The target is UPF0235 protein LBJ_1240 from Leptospira borgpetersenii serovar Hardjo-bovis.

Target sequence: MKFTVRVKPNSKKIFFRKEEDGSVTIAVREPALEGKANEAVIETISREMKIPKRKIRIVSGEKGKKKTIEIDP

Starting antibody Fv, numbered sequentially along each chain: VH: QVQLQQSGAELMKPGASVKISCKATGYTFTKYDIEWVKQRPGHGLEWIGEISPGFGITNYNEKFKGKATFTADTSSNTAYMQLSSLTSEDSAVYYCARPWDKKGALGYYWGQGTSVTVSS VL: DIKMTQSPSSMYASLGERVTITCKASQDISSYLSWFQQKPGKSPKTLIYRASNLADGVPSRFSGSGSGQDYSLTISSLEYEDMGIYYCLQGSGYPVTFGSGTKLEIK

Predicted structure:
């Protein structure tokens, strides 16, 4: 399963919001530095969707705010 | 090299609490989860849950909610599991484990185990 | 919870014999299965990861196969050092669950 995530780094308010277009907006406290935001995004997806982190990959947009996420079956 | 060193064996009375430590060396402690496993003779292995030390987030097997509590001290690179209200059912060897670097691999570095014995 | 049915629970085999141990999951686990060995008084050691990949430092006589719900561990030619208890585990869904173990003894 693939979907788009839009990341808001350095956020005081942590949230997971499903958008009308099928994308997801994730706000994390972590900066967009050295992959810390990416780690927080994976942690948030795992917690919110109840999916082991080992099944969650960022397949594109690793350095940007718009990322494509793949969940292995 | 990754090493997980657990605290020593514990002999406990029913109703008490025990805290098991798992000191991590050879890697960046906040980068990887610590998972906890219970092993009883004749009952096999049970996953208790996990802690993400970098995020301070825990995830428990529902069976162990209220029994086990995970904490981590990033200044000493040590994870802890506390078991409360001990009964004979809690007598087991407890392992801490860290997943491998390779994503999706489902491999672990294992601690040496901590024996907890709850006597009457 | 995903139930892992492991068989046999124990077995005796001769040196040089081919040994096969199986795990069946209660649902499709998409090869999120590992095999590990535990010798008496020792920590577990991962042998096979993602169903079929040999872990570093594990002898090539060990192999894993399977997909979906059905998985196998094979030792192509049993050696004395292979005695111990073998477990499967699944990491496809929470909680992580284990097979009941297979005690392997040399006759």
């Amino acid at each position: 399963m693939k979907f788009t995530v839009r990341v808001k780094p350095n956020s005081k308010k942590i949230f997971f919001r499903k958008e009308e277009d099928g994308s997801v907006t994730i706000a994390v406290r972590e900066p967009a530095l050295e992959g810390k935001a990416n780690e927080a995004v994976i942690e948030t997806i795992s917690r919110e969707m109840k999916i082991p982190k080992r099944k969650i990959r960022i397949v594109s947009g690793e350095k940007g705010k718009k990322k494509t996420i793949e969940i292995d079956p | 090299q990754v090493q997980l060193q657990q605290s020593g064996a514990e002999l406990m009375k029913p109703g008490a609490s025990v805290k098991i430590s798992c000191k991590a060396t050879g890697y960046t402690f906040t980068k990887y989860d610590i998972e906890w496993v219970k092993q009883r003779p004749g009952h096999g292995l049970e996953w208790i849950g996990e802690i993400s030390p970098g995020f301070g987030i825990t995830n428990y097997n529902e069976k162990f909610k209220g029994k086990a509590t995970f904490t981590a001290d990033t200044s000493s690179n040590t994870a802890y599991m506390q078991l409360s209200s001990l009964t004979s059912e809690d007598s087991a060897v407890y392992y801490c484990a860290r997943p491998w670097d390779k994503k999706g691999a489902l491999g672990y570095y294992w601690g040496q185990g901590t024996s907890v014995t709850v006597s009457s | 919870d995903i139930k892992m049915t492991q068989s046999p629970s124990s077995m005796y085999a001769s040196l040089g014999e081919r040994v096969t141990i199986t795990c069946k999951a209660s649902q499709d686990i998409s090869s999120y299965l590992s095999w590990f060995q535990q010798k008496p008084g020792k920590s577990p050691k991962t042998l096979i990861y993602r169903a079929s990949n040999l872990a570093d430092g594990v002898p090539s006589r060990f192999s894993g196969s399977g997909s979906g719900q059905d998985y196998s561990l094979t030792i192509s030619s049993l050696e004395y050092e292979d005695m111990g208890i073998y477990y499967c585990l699944q990491g496809s869904g929470y909680p992580v669950t284990f097979g009941s173990g297979t005690k392997l003894e040399i006759k």

Every structure and binding effect described here is a computed prediction, and none has been measured.

The first round looks at light Y32V with light S92T, and the predicted call is reduced binding. In the starting template, light Y32 in CDR-L1 lies against target R54, K55 and D72 and hydrogen bonds to D72. Light S92 in CDR-L3 holds target K55 through backbone and side chain. The variant cannot be placed reliably, so its contacts are unknown. Threonine keeps a hydroxyl, whereas valine has neither the reach nor the ring of tyrosine, making Y32V the likelier cause. The template stays.

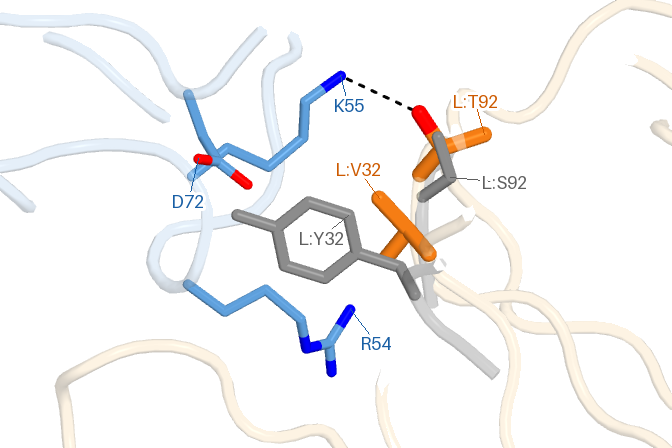
Light S92T and Y32V near target R54, K55 and D72, with old side chains gray, new ones orange and target residues blue. These views use one predicted model apiece and draw its polar contacts as dashes; the text goes by what most predictions agree on, which may be fewer bonds.

Given heavy I57T and heavy K103S, the binder is predicted to bind the target better. Heavy I57 in CDR-H2 rests against the target's helical E43 and R47. Threonine keeps the branched shape and adds a hydroxyl that hydrogen bonds to E43, a plausible fit for this charged surface. Heavy position 103 in CDR-H3 only grazes the target, at I42 and I56 before and R54 after. Salt bridges also appear elsewhere, from heavy E50 to target R47 and heavy K102 to target E39. Both substitutions enter the template.

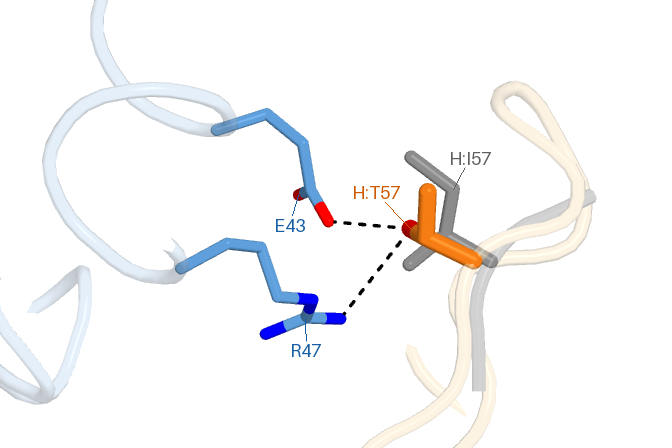
Heavy I57T beside target E43 and R47.

With heavy S103K and heavy G104N engineered in, the target is expected to find the binder an essentially unchanged partner. Both CDR-H3 positions only brush target R54, before and after. Restoring the lysine at no apparent cost hints that I57T mattered more in the previous round, although G104N could be masking an effect. The template keeps S103 and G104.

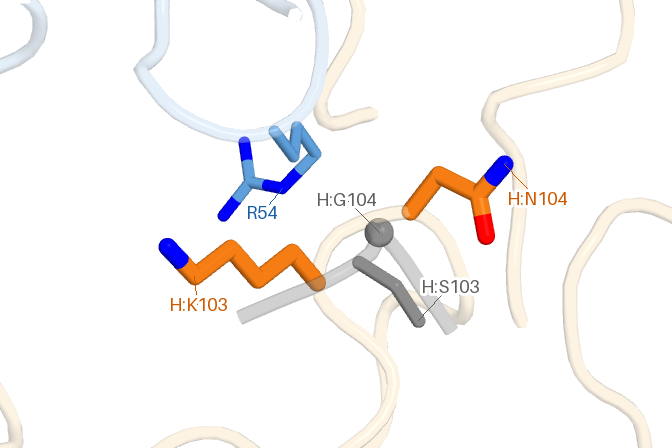
Heavy G104N and S103K near target R54.

Next comes heavy G104N with heavy L106A, a predicted regression from the template. Heavy position 104 again stays marginal. Heavy L106, however, sits against target R54, and alanine leaves little of that contact. An arginine offers a hydrocarbon stem and a flat charged tip, both of which a large side chain can cover. Since G104N was just part of a neutral pair, the lost cover probably explains the decline. Neither substitution is kept.

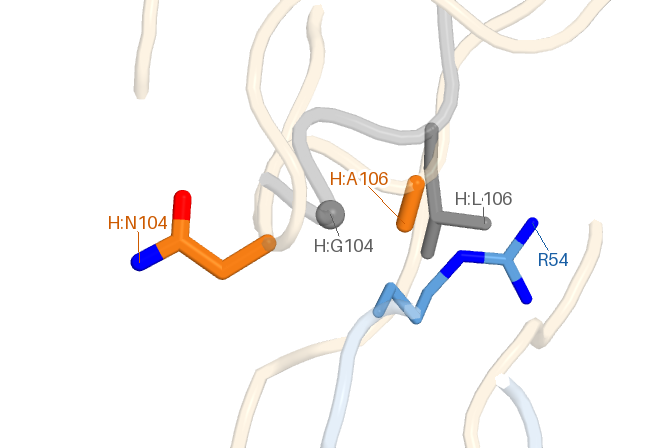
Heavy G104N and L106A near target R54.

For the binder carrying heavy T57P, heavy L106T and light G91S, the modelled association is strongly disfavored relative to the template. No dependable binding geometry emerges, and each substitution could contribute. Proline removes the hydroxyl that heavy T57 offers target E43 and constrains the loop. Threonine is smaller and more polar than the leucine against target R54. Light G91 hydrogen bonds to R54 through its backbone, where an added side chain may not fit. All are discarded.

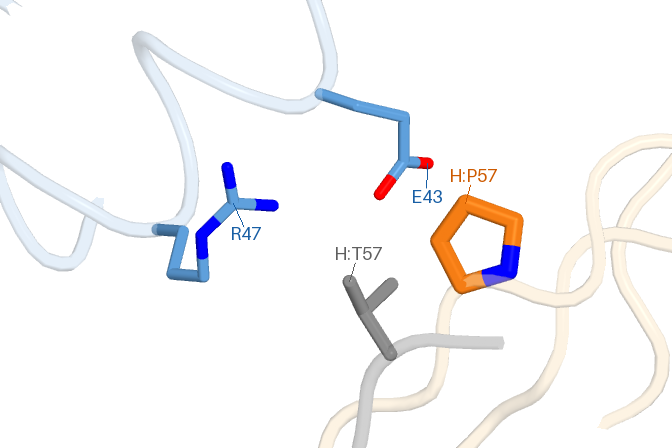
Heavy T57P beside target E43 and R47.

The following round tests heavy D33E with light Y32G, and the predicted call is sharply reduced binding. Heavy D33 in CDR-H1 forms a salt bridge with target K53 while sitting near the like-charged E43, so a longer acid could upset the spacing. Glycine at light 32 removes the whole side chain that lies against target R54 and K55. The variant's position is uncertain, but this echoes the first round, which also took that ring away. The template is unchanged.

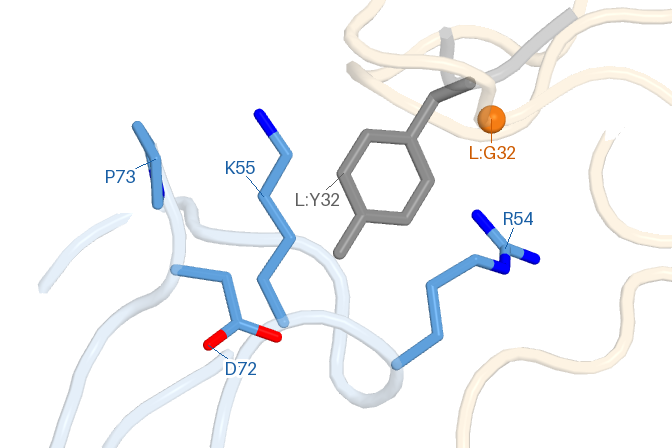
Light Y32G with target R54, K55, D72 and P73.

If the binder receives heavy N59Y and light S92I, it is predicted to bind more tightly. Heavy N59 in CDR-H2 hardly reaches target R47 and K50, whereas tyrosine settles against the loop residue K50. Light I92 preserves the backbone hydrogen bond to target K55 and trades serine's side-chain bond for nonpolar contact with that lysine. Both changes appear to exploit the long hydrocarbon stem of lysine, though their shares cannot be separated. Both join the template.

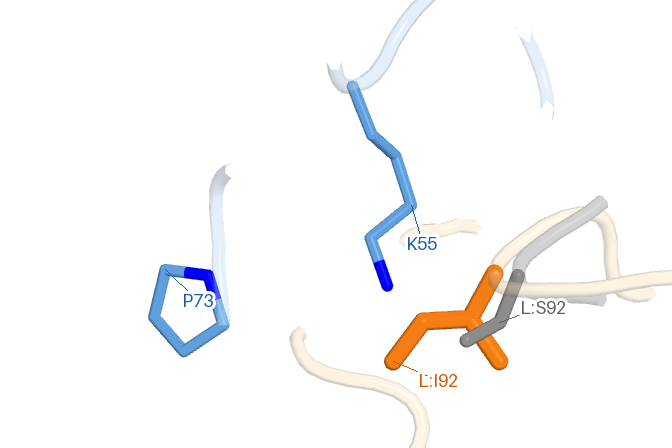
Light S92I beside target K55 and P73.

With heavy D33Y and heavy S52I built in, the target is predicted to find the binder a much looser partner. In the template, heavy D33 pairs with target K53, and heavy S52 in CDR-H2 hydrogen bonds to target E43, R47 and K53. The variant yields no trustworthy complex. Tyrosine removes the negative charge, and both replacements add bulk among closely spaced charged residues, so a lost salt bridge, crowding or both may be responsible. The pair is dropped.

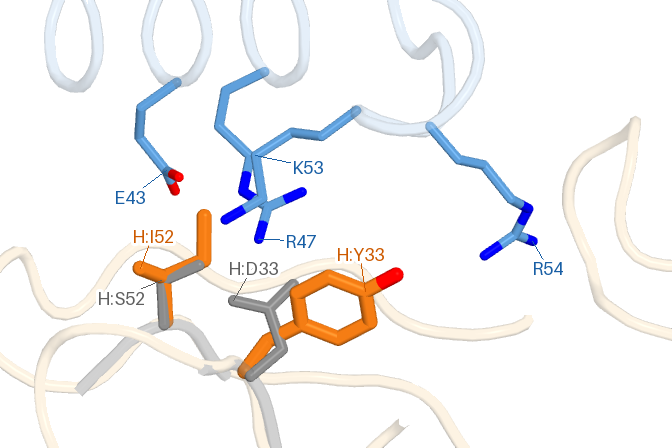
Heavy D33Y and S52I laid onto the template's pose, with target E43, R47, K53 and R54.

Light G91S with light Y94V registers as a large predicted regression. Light Y94 in CDR-L3 hydrogen bonds to target R47 and lies along the loop of K50, I51 and P52. Valine cannot make that bond and would cover less of the loop. G91S again alters a residue whose backbone holds target R54, and again the variant cannot be placed with confidence. It has different companions each time, so its own cost remains unresolved. The template stands.

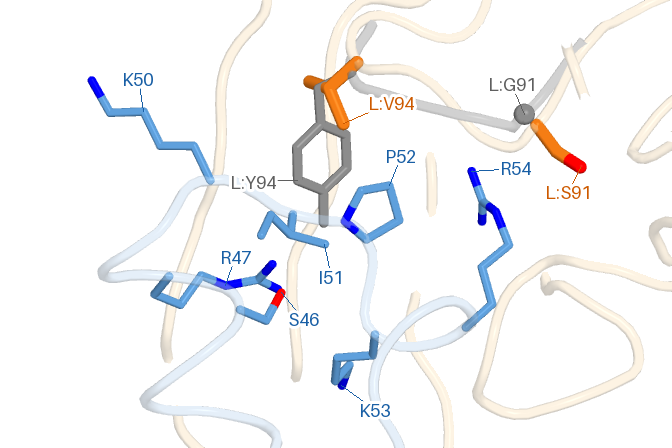
Light Y94V and G91S laid onto the template's pose, with target S46, R47 and K50 through R54.

For the binder with heavy L106F and heavy Y108D, the computed association is far less favorable than the template's. Heavy L106 lies against target R54, while heavy Y108, which hydrogen bonded to R54 in the starting design, now only skims it. The variant has no reliable geometry, and the old contacts do not explain so large a drop. Phenylalanine preserves nonpolar bulk, whereas exchanging a ring for a short acid might disturb CDR-H3 itself. The template is retained.

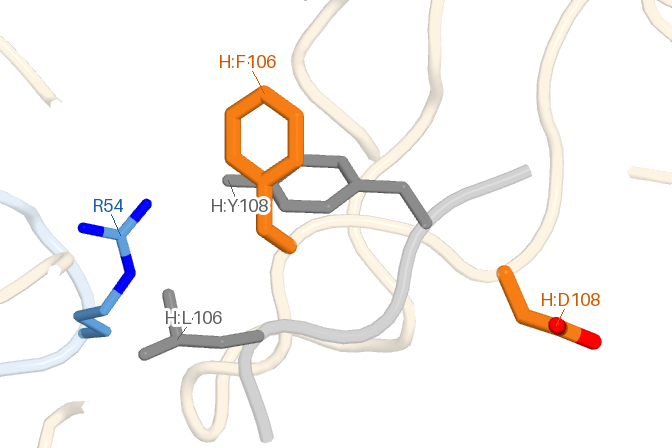
Heavy L106F and Y108D near target R54.

Another round examines heavy K31E with heavy Y59N, and the predicted call is greatly reduced binding. In this template, heavy K31 in CDR-H1 forms a salt bridge with target E39, so glutamate would turn attraction into repulsion. Y59N withdraws the ring from target K50. The new contacts cannot be established, but earlier templates accommodated N59, which makes the charge reversal the stronger suspect. Neither substitution goes forward.

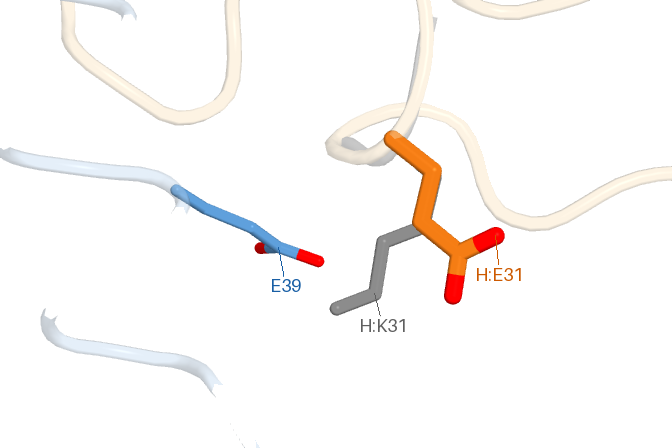
Heavy K31E laid onto the template's pose, beside target E39.

Given heavy D33E and light I92F, the binder is expected to bind the target less well. Heavy E33 keeps the salt bridge to target K53 and also leans against that residue. Light F92 retains the backbone bond and nonpolar contact with target K55 and extends to P73. These contacts look at least as good as before and do not account for the loss, a reminder that touching more of the target need not mean a better fit. The template keeps heavy D33 and light I92.

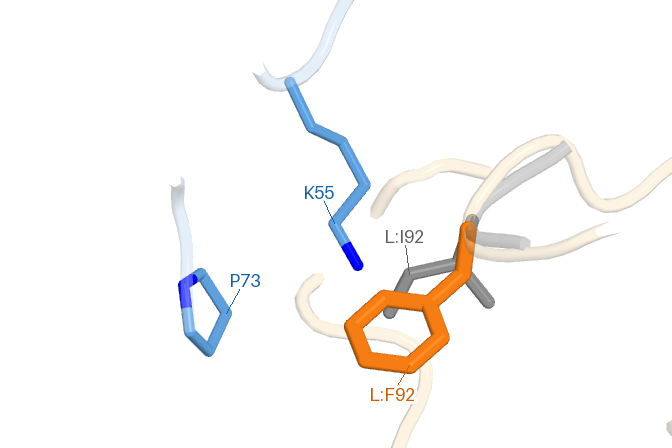
Light I92F beside target K55 and P73.

If heavy S52A, heavy L106F and light Y32W are engineered in, the target is expected to find the binder a tighter partner. Heavy A52 gives up serine's hydrogen bonds and only grazes target E43 and K53. Heavy F106 lies against target R54, as leucine did. Light W32 keeps tyrosine's contact with target R54 and K55 and adds a hydrogen bond to the backbone of P73. Elsewhere, the backbones of heavy K102 and G104 gain hydrogen bonds to the backbone of target R54, while heavy T57 loses a bond to target R47 and heavy Y59 leaves target K50.

Aromatic faces suit arginine and lysine, which may explain the gain, but no substitution is isolated. The result does suggest that Y108D was the main problem in the earlier pair with L106F, and that small size matters more than a hydroxyl at heavy 52. All three enter the template.

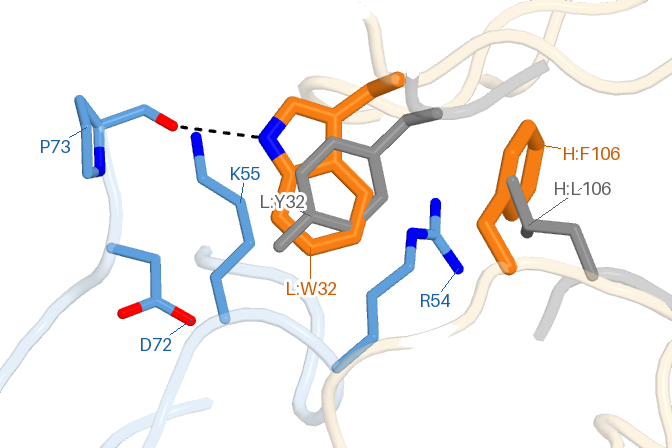
Light Y32W and heavy L106F with target R54, K55, D72 and P73.

Heavy E35Q with light Y94Q comes out as a steep predicted regression, with no credible placement on the target. Heavy E35 in CDR-H1, initially a salt-bridge partner of target R54, has only marginal contact by now. Light Y94 still bonds to target R47 and covers K50, I51 and P52. Glutamine can hydrogen bond but lacks the broad ring. Together with the earlier Y94V variant, this points to a need for tyrosine, although neutralizing E35 may also cost something. The template is unchanged.

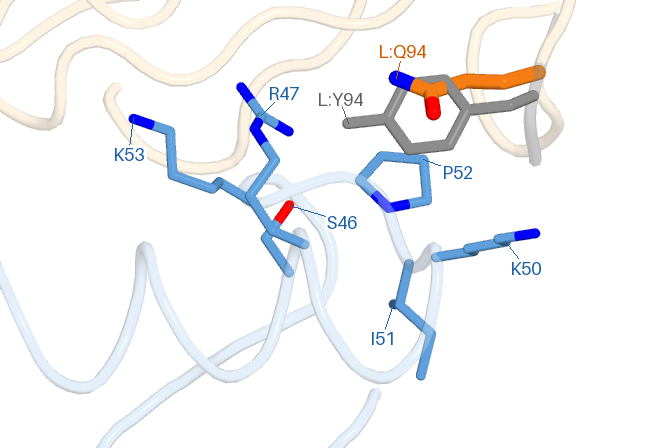
Light Y94Q laid onto the template's pose, with target S46, R47 and K50 through K53.

For the binder carrying heavy F106Y and light I92V, the predicted association is disfavored relative to the template. Heavy Y106 still lies against target R54, and light V92 keeps the backbone bond to target K55. The contacts offer no clear explanation. An awkwardly placed hydroxyl or the loss of a little nonpolar bulk could each be involved. Both substitutions are set aside.

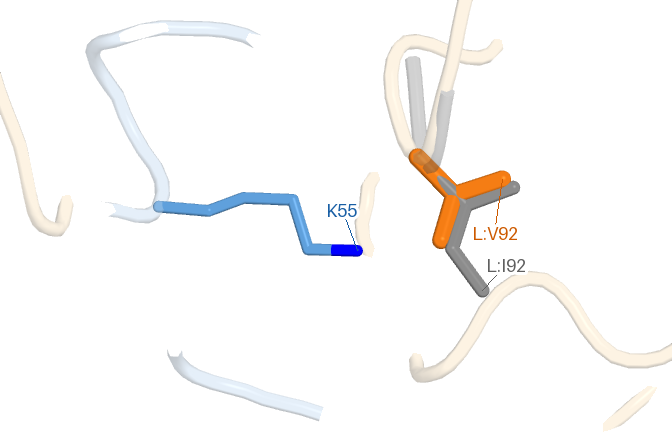
Light I92V beside target K55.

The best design is therefore the template from round thirteen, carrying heavy S52A, I57T, N59Y, K103S and L106F with light Y32W and S92I. It is predicted to bind far better than the starting design, with moderate confidence in the modelled interface.

Final sequence: VH: QVQLQQSGAELMKPGASVKISCKATGYTFTKYDIEWVKQRPGHGLEWIGEIAPGFGTTYYNEKFKGKATFTADTSSNTAYMQLSSLTSEDSAVYYCARPWDKSGAFGYYWGQGTSVTVSS VL: DIKMTQSPSSMYASLGERVTITCKASQDISSWLSWFQQKPGKSPKTLIYRASNLADGVPSRFSGSGSGQDYSLTISSLEYEDMGIYYCLQGIGYPVTFGSGTKLEIK

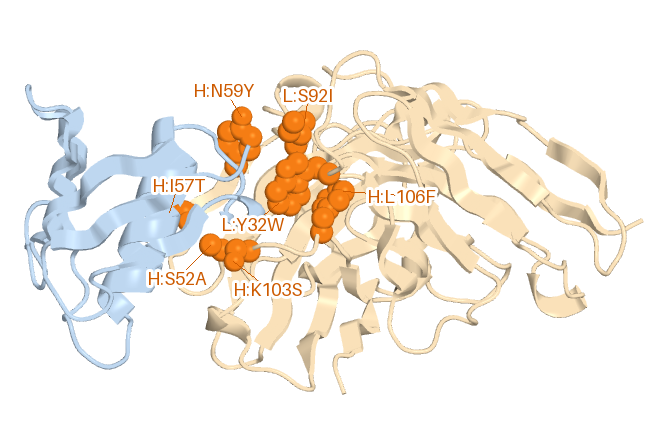
The whole final complex, with the target pale blue, the binder pale orange and side chains that differ from the start as orange spheres.

The predictions favor a binder that surrounds target R54 and K55 with large rings and backbone hydrogen bonds. Phenylalanine at heavy 106 and tryptophan at light 32 supply the rings, while heavy K102, heavy G104, light G91 and light I92 supply the backbone bonds. At the edges, light Y94 covers the target's K50 to P52 loop, heavy F55, never varied, covers target E30, E39, A40 and E43, and heavy S103 meets target R57. The charged helical surface appears to suit acids at heavy 33 and 50, facing target K53 and R47, a small residue at heavy 52, and threonine at heavy 57 to bond with target E43.

The predictions argue against shrinking light 32 or heavy 106, replacing light Y94 or G91, adding bulk at heavy 33 and 52, and placing an acid at heavy 31 or 108. Because every round combines substitutions, these preferences are inferred from groups of changes and remain hypotheses for experiment.